# Side-chain changes in a minibinder for a Streptococcus DUF1700 protein

The target is a DUF1700 domain-containing protein from Streptococcus, possibly just one domain of it: MTKVEYLAKLDWYLRKLPKDDYQEAMDYFREYFDESGPENEEAVIAELGTPKEAARDIISRLLDEKIIDADATETPKKMGNNGLDC

The starting design is a 92-residue minibinder: SKEDDEFILLGSAFLNYPVFVERIGELPGDDFPMKFAIKKLMELNGDEGIEFDDLPEKKQEMYLRLAKKFLKLARRYRKKQEKKEAKKKKQQ

Co-folded model of the target and the binder:
């Protein structure tokens, strides 16, 4: 899978987001690829996981930002599991 | 996975309807909030214009499950906002 194909699949999963959140998420992934360079494209994709998994993870981060910002006294969240109770 | 698809839809709905999330505590009972959440989830998921009762049973079950999670998340958000406002009032 190429960078272009990966970002296209991310766009498909993230297009339901509000415009500002969508743009922030897509910019994050574009910058991640740009900082790693084209020779590391496969390694970046392996690290990020599937486009669906990456979309789920970025949405989880966006939700935590809104909920954590609502409670300014909360400590920083641990890495990994920021999703809903499923 | 299927759980990831449902989470993406749920999170997208929560982020798209901040006015509803902000005002959920002003609505009496769970009946109208559940109907609203189901309608918005269906619209985001491409099922607008279909009556809920005409959906396949698996989709009905999915939307009911996701609507309950939506309300739980929205109420959790509102509870934190109320705590934040109470702390500011005491500090003033």
């Amino acid at each position: 899978m190429t960078k272009v194909e990966y970002l296209a699949k991310l766009d498909w999963y993230l297009r339901k987001l509000p415009k500002d959140d969508y743009q922030e998420a897509m910019d994050y992934f574009r910058e991640y690829f740009d900082e790693s360079g084209p020779e590391n494209e496969e390694a970046v994709i392996a690290e990020l996981g599937t486009p669906k998994e990456a979309a789920r993870d970025i949405i989880s981060r966006l939700l935590d930002e809104k909920i954590i910002d609502a409670d300014a006294t909360e400590t920083p969240k641990k890495m990994g599991n920021n999703g809903l109770d499923c | 996975s299927k759980e990831d698809d449902e989470f993406i839809l749920l999170g997208s709905a929560f982020l798209n309807y901040p006015v509803f999330v902000e005002r959920i505590g002003e609505l009496p009972g769970d009946d109208f909030p559940m109907k609203f959440a189901i309608k918005k989830l269906m619209e985001l998921n491409g099922d607008e214009g279909i009556e809920f009762d005409d959906l396949p049973e698996k989709k009905q079950e999915m939307y009911l499950r996701l609507a309950k999670k939506f309300l739980k998340l929205a109420r959790r958000y509102r509870k934190k906002q109320e705590k934040k406002e109470a702390k500011k009032k005491k500090q003033q």

The site on the target combines a hydrophobic helical surface (I59, L62, L63, I67) with basic side chains (K52, R56, K66), a loop (K16, L17, P18) and an acidic edge (E65, D69, D71). The binder meets it mainly with helix 1, supported by helix 3.

All structures and outcomes here are computed, not measured by experiment. Each trial changes the baseline, the best design so far, and only a predicted improvement is carried forward.

## Trial 1: D4E

Binder D4, in helix 1, packs against target K52 and R56 and forms a salt bridge with R56. Would the D4E variant lose grip on the target?

Prediction: Yes, its grip loosens. Glutamate still touches both residues, but the salt bridge disappears, as does binder I8's contact with target R56. The extra methylene probably carries the charge out of position.

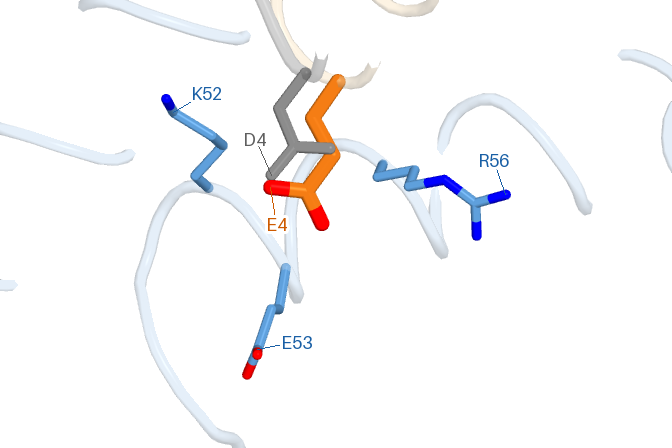
D4E beside target K52, E53 and R56, with the old side chain in gray, the new one in orange and target residues in blue. Only one of the repeated predictions is pictured each time, with dashes for its possible hydrogen bonds; the text goes by what most predictions agree on, which may be fewer bonds.

## Trial 2: K58E

Binder K58, in helix 3, has no steady contact with the target. What does K58E do to the strength of the complex?

Prediction: Nothing notable. Glutamate finds no partner either, so the reversed charge is probably too remote to matter. Binder Y77 picks up target I67 without evident benefit.

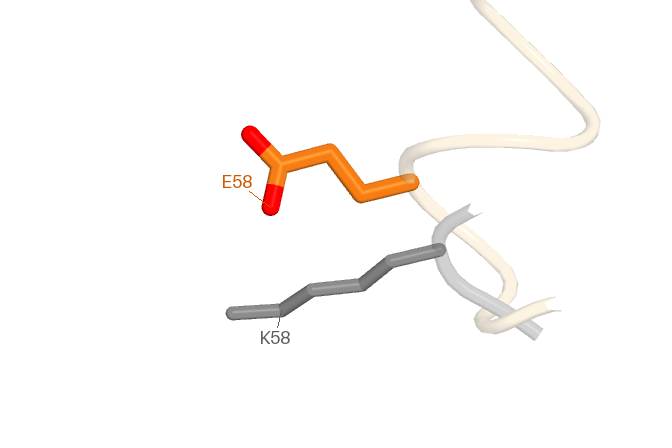
K58E, with no target residue close enough to draw.

## Trial 3: K90A

Binder K90 lies near the end of helix 3 and makes no lasting target contact. If we introduce K90A, should we expect the binder to improve?

Prediction: No, expect no meaningful change. Alanine also stays clear of the target, and shortening this side chain appears to remove nothing the interface uses.

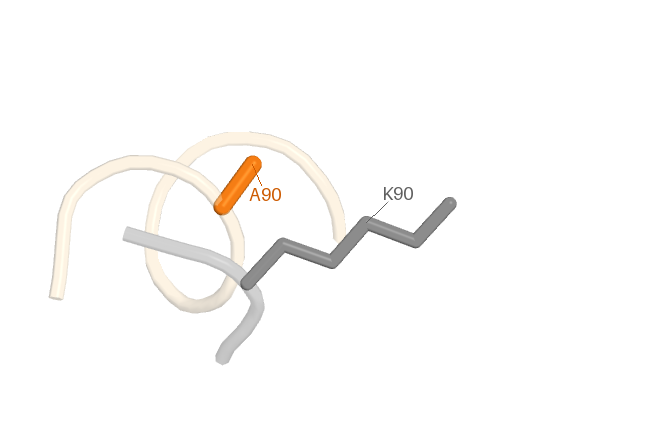
K90A, with no target residue within drawing range.

## Trial 4: F14W

Binder F14, in helix 1, rests on target L63. Would the F14W variant hold the target less firmly?

Prediction: Yes, the hold weakens. Tryptophan touches both target L63 and I67, but binder K80 loses its contact with I67. The larger ring may crowd the place where helices 1 and 3 meet the target.

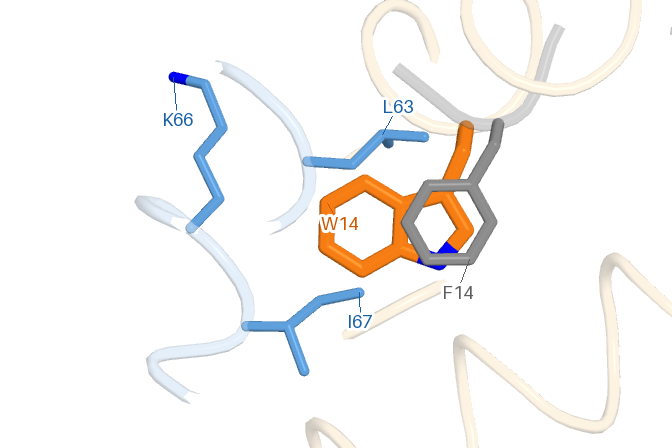
F14W beside target L63, K66 and I67.

## Trial 5: S12T

Binder S12, in helix 1, packs against K16 in the target's loop. How does S12T affect the strength of the complex?

Prediction: It strengthens the complex. Threonine keeps target K16 and also reaches L17. Binder L44, in helix 2, gains a backbone hydrogen bond to target K16, and binder Y77 packs on target K66 and I67. The added methyl group likely fills a small space and settles the binder against the loop. S12T joins the baseline.

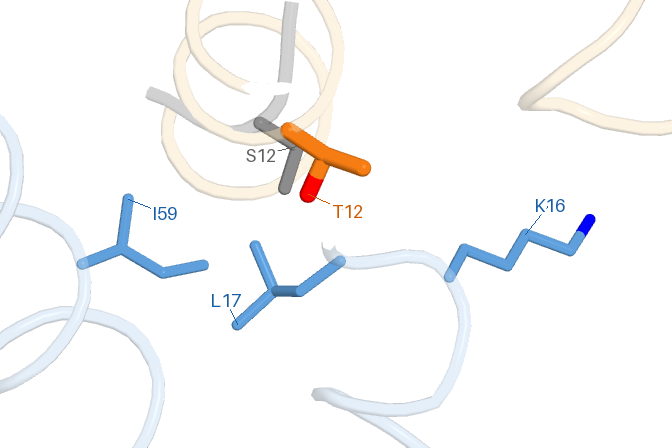
S12T beside target K16, L17 and I59.

## Trial 6: N16S

Binder N16, in helix 1, hydrogen-bonds to the backbone of target K16 and packs on target P18. Should we expect N16S to improve the binder?

Prediction: No, expect a decline. Serine only grazes those residues, the pose shifts, and binder L73 leaves target I67. Although polar, serine is probably too short to maintain the hydrogen bond.

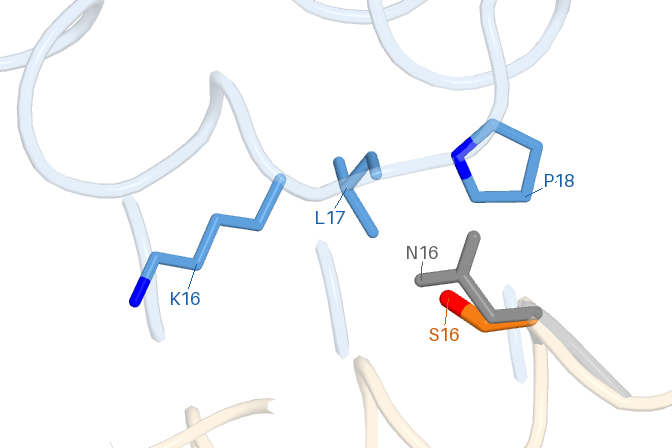
N16S beside target K16, L17 and P18.

## Trial 7: N16H

The baseline still has N16, bonded to target K16's backbone and resting on target P18. Would the N16H variant lose grip?

Prediction: No, its grip tightens. Histidine keeps both interactions while the pose shifts. Binder P18 now packs on target K66, binder V19 on target P18, and binder K80 hydrogen-bonds to the backbone of target E65. Some packing is lost: binder D5 on target K52, I8 on A55, and L73 on I67.

The ring plausibly combines enough reach for the hydrogen bond with a flat face for the proline. The baseline becomes S12T/N16H.

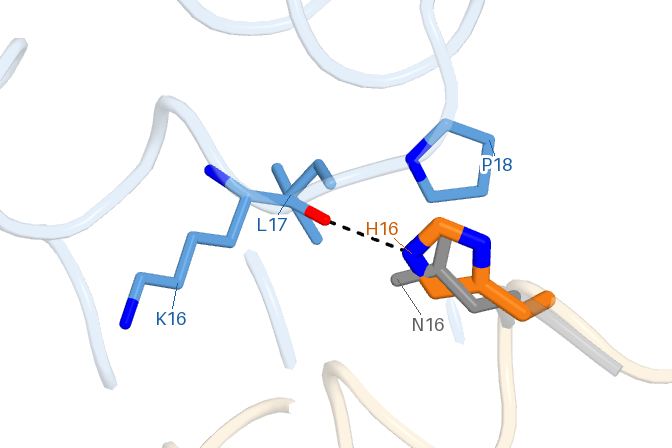
N16H beside target K16, L17 and P18.

## Trial 8: R76E

In this baseline, binder R76 in helix 3 packs on target I67. What does R76E do to the strength of the complex?

Prediction: It weakens the complex greatly. Glutamate has no steady target contact. The contacts of binder P18 and V19 vanish, along with binder K80's hydrogen bond to target E65. Arginine's long chain can cover a hydrophobic residue, whereas glutamate is shorter and may be repelled by the target's acidic edge.

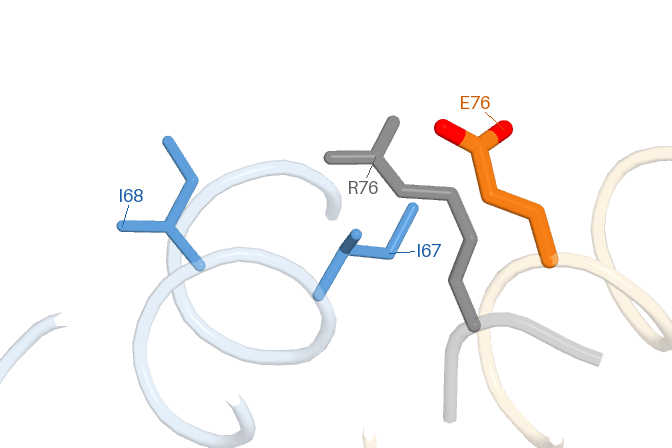
R76E beside target I67 and I68.

## Trial 9: F14V

Binder F14 now touches both target L63 and I67. If we introduce F14V, should the binder improve?

Prediction: No, expect a steep decline. Valine reaches only L63 and the pose shifts. Binder P18 and V19 lose their contacts, and binder L44 stops packing on target K16. Since tryptophan also fares worse, phenylalanine seems to be about the size this space accommodates.

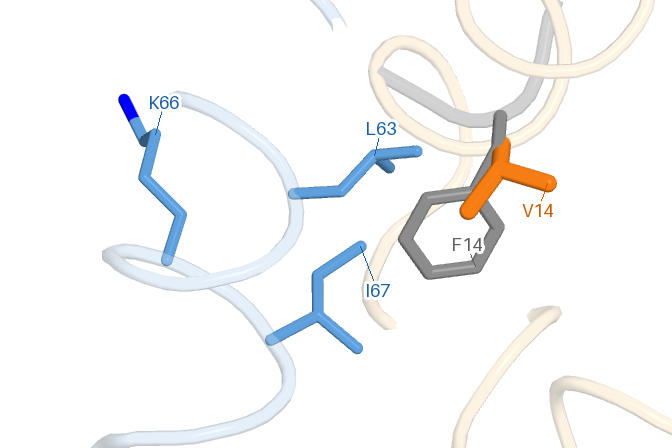
F14V beside target L63, K66 and I67.

## Trial 10: F7G

Binder F7, in helix 1, lies across target R56, I59, S60 and L63. Would the F7G variant lose its hold?

Prediction: Yes, its hold loosens sharply. Glycine barely brushes I59. Binder D4 comes close to the like-charged target E53, binder P18 and V19 disengage, and binder K80 loses a hydrogen bond to target I68's backbone. Removing the side chain probably uncovers hydrophobic surface, and glycine may also destabilize the helix.

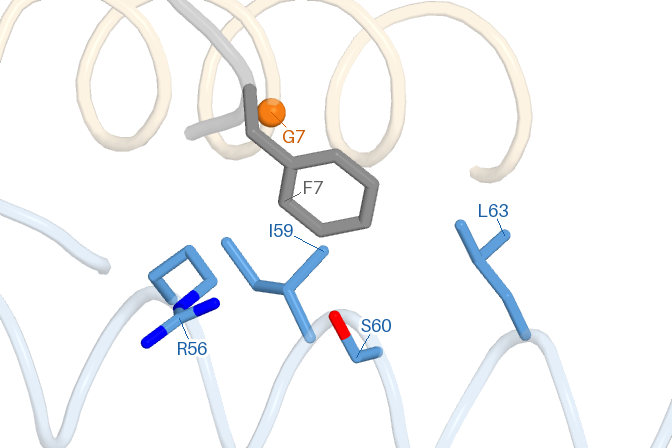
F7G beside target R56, I59, S60 and L63.

## Trial 11: F7L

Binder F7 remains in the baseline, covering target R56, I59, S60 and L63. What does F7L do to the strength of the complex?

Prediction: Nothing notable. Leucine packs only on R56, so the contacts alone do not explain the tolerance. Set against glycine, it suggests that a sizeable, helix-friendly hydrophobic residue suffices, aromatic or not. The baseline keeps F7.

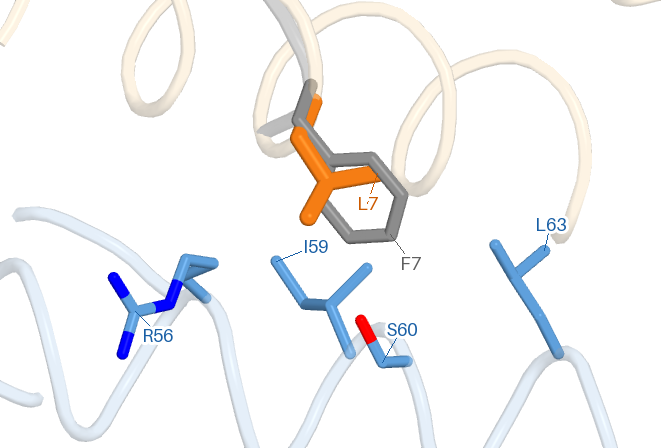
F7L beside target R56, I59, S60 and L63.

## Trial 12: R76D

Binder R76 still leans on target I67. Should we expect an improvement from R76D?

Prediction: No, expect a large decline. Aspartate makes no steady target contact, and binder P18, V19 and K80 lose the same interactions as with glutamate. Both acids are shorter than arginine and opposite in charge, so these trials cannot separate lost reach from repulsion.

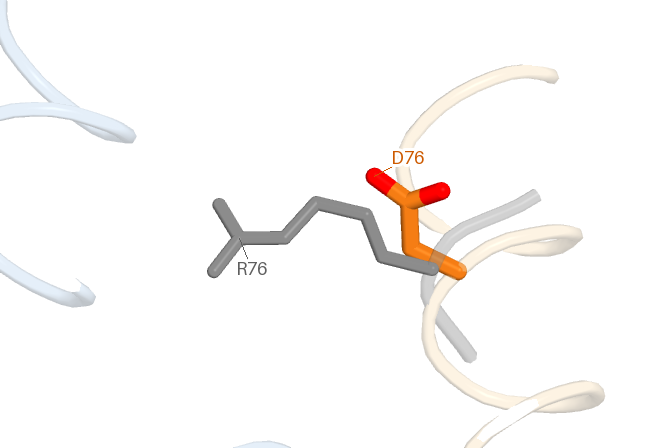
R76D, with no target residue near enough to draw.

## Trial 13: D5E

Binder D5, in helix 1, forms a salt bridge with target K52. Would the D5E variant lose grip on the target?

Prediction: Yes, its grip loosens markedly. Glutamate keeps the bridge and adds packing on K52, while binder I8 gains target Y13 and A55. However, binder D4 nears target E53, and binder P18, V19 and L44 lose their packing. The longer side chain may nudge helix 1, trading local gains for losses farther along.

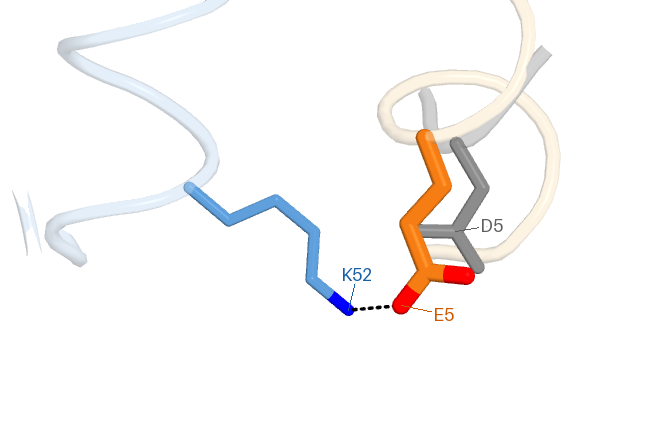
D5E beside target K52.

## Trial 14: H16L

Binder H16 hydrogen-bonds to target K16's backbone and packs on target P18. How does H16L affect the strength of the complex?

Prediction: It weakens the complex substantially. Leucine still touches the proline, but its side chain cannot hydrogen-bond. Binder P18 and V19 disengage, and binder K80 loses its bond to target E65. Asparagine and histidine make the bond to K16, while serine and leucine do not, suggesting that this position needs both polarity and reach.

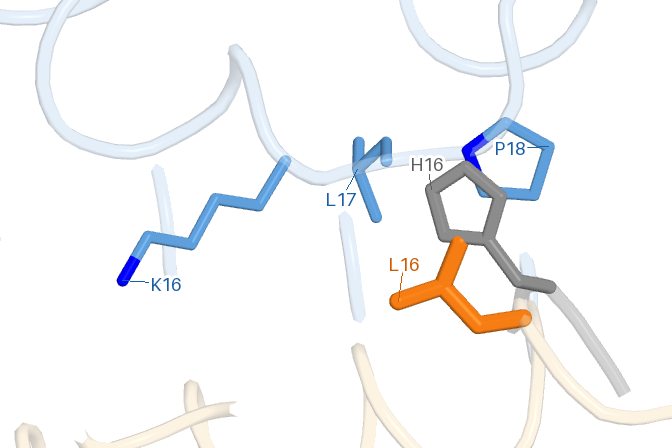
H16L beside target K16, L17 and P18.

## Trial 15: G11M

Binder G11, in helix 1, only lightly touches target I59 and L63. If we introduce G11M, should the binder improve?

Prediction: No, expect a severe decline. The variant has no reliable modelled pose, so its contacts cannot be interpreted. One possibility is that glycine lets the helix lie close to the target, leaving no room for methionine.

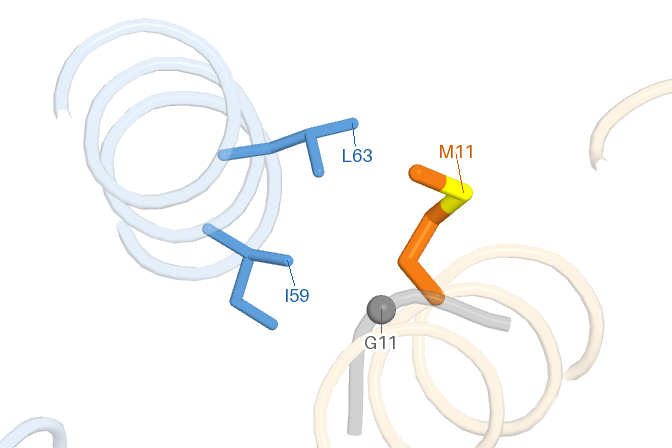
G11M beside target I59 and L63.

## Trial 16: I8V

Binder I8, in helix 1, packs on target R56 and I59. Would the I8V variant grip less tightly?

Prediction: Yes, much less tightly. Valine touches the same residues, yet binder P18, V19 and L44 lose their packing. The local contacts do not explain so large an effect, though the missing methyl group may alter how the helix sits.

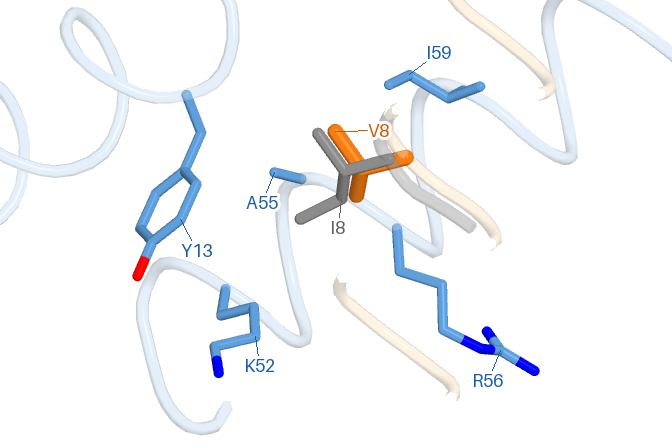
I8V beside target Y13, K52, A55, R56 and I59.

## Trial 17: K83R

Binder K83, in helix 3, packs on target D69 and forms a salt bridge with it. What does K83R do to the strength of the complex?

Prediction: Nothing notable. Arginine preserves both interactions, so either long, positive side chain seems to serve. The baseline keeps K83.

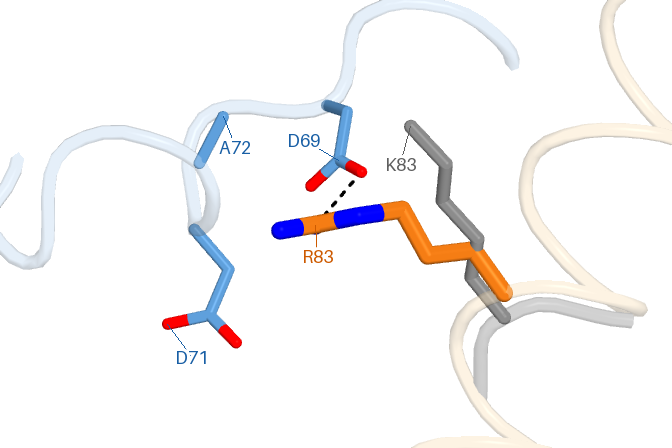
K83R beside target D69, D71 and A72.

## The resulting design

The best design overall is S12T/N16H, which has a confidently modelled interface and is predicted to bind far better than the start: SKEDDEFILLGTAFLHYPVFVERIGELPGDDFPMKFAIKKLMELNGDEGIEFDDLPEKKQEMYLRLAKKFLKLARRYRKKQEKKEAKKKKQQ

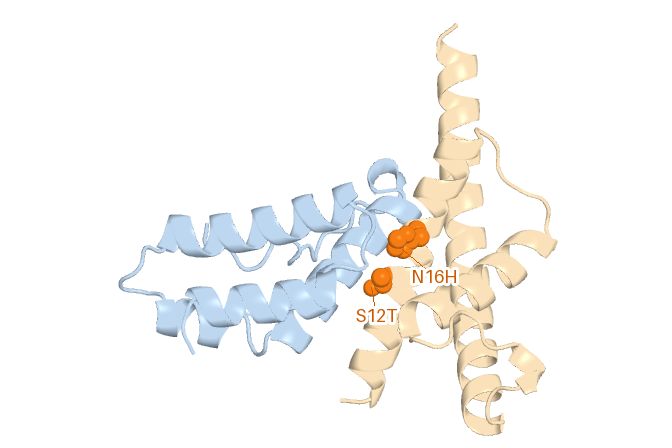
The final complex, with the target in pale blue, the binder in pale orange and the changed side chains as orange spheres.

## What this target wants from a binder

At the target's K16–P18 loop, the predictions favor threonine at binder position 12 and histidine at 16, combining close packing with a backbone hydrogen bond. Serine and leucine at 16 are disfavored.

Along the hydrophobic helical surface, they favor carefully sized binder residues: phenylalanine or leucine at 7, isoleucine at 8, glycine at 11 and phenylalanine at 14. Avoid glycine at 7, valine at 8 or 14, methionine at 11 and tryptophan at 14. Binder L15 also packs here but is untested.

At the charged ends, they favor aspartate over glutamate at binder positions 4 and 5, facing target R56 and K52. In helix 3, they favor arginine over acids at 76, and lysine or arginine at 83 opposite target D69. Binder K80 and K87, both untested, add backbone hydrogen bonds and a salt bridge to target D71, respectively.

Changes at binder 58 and 90, away from the target, make little predicted difference. At the interface, even a conservative change calls for checking the whole pose, since many of the largest predicted declines coincide with binder P18 and V19 losing contact.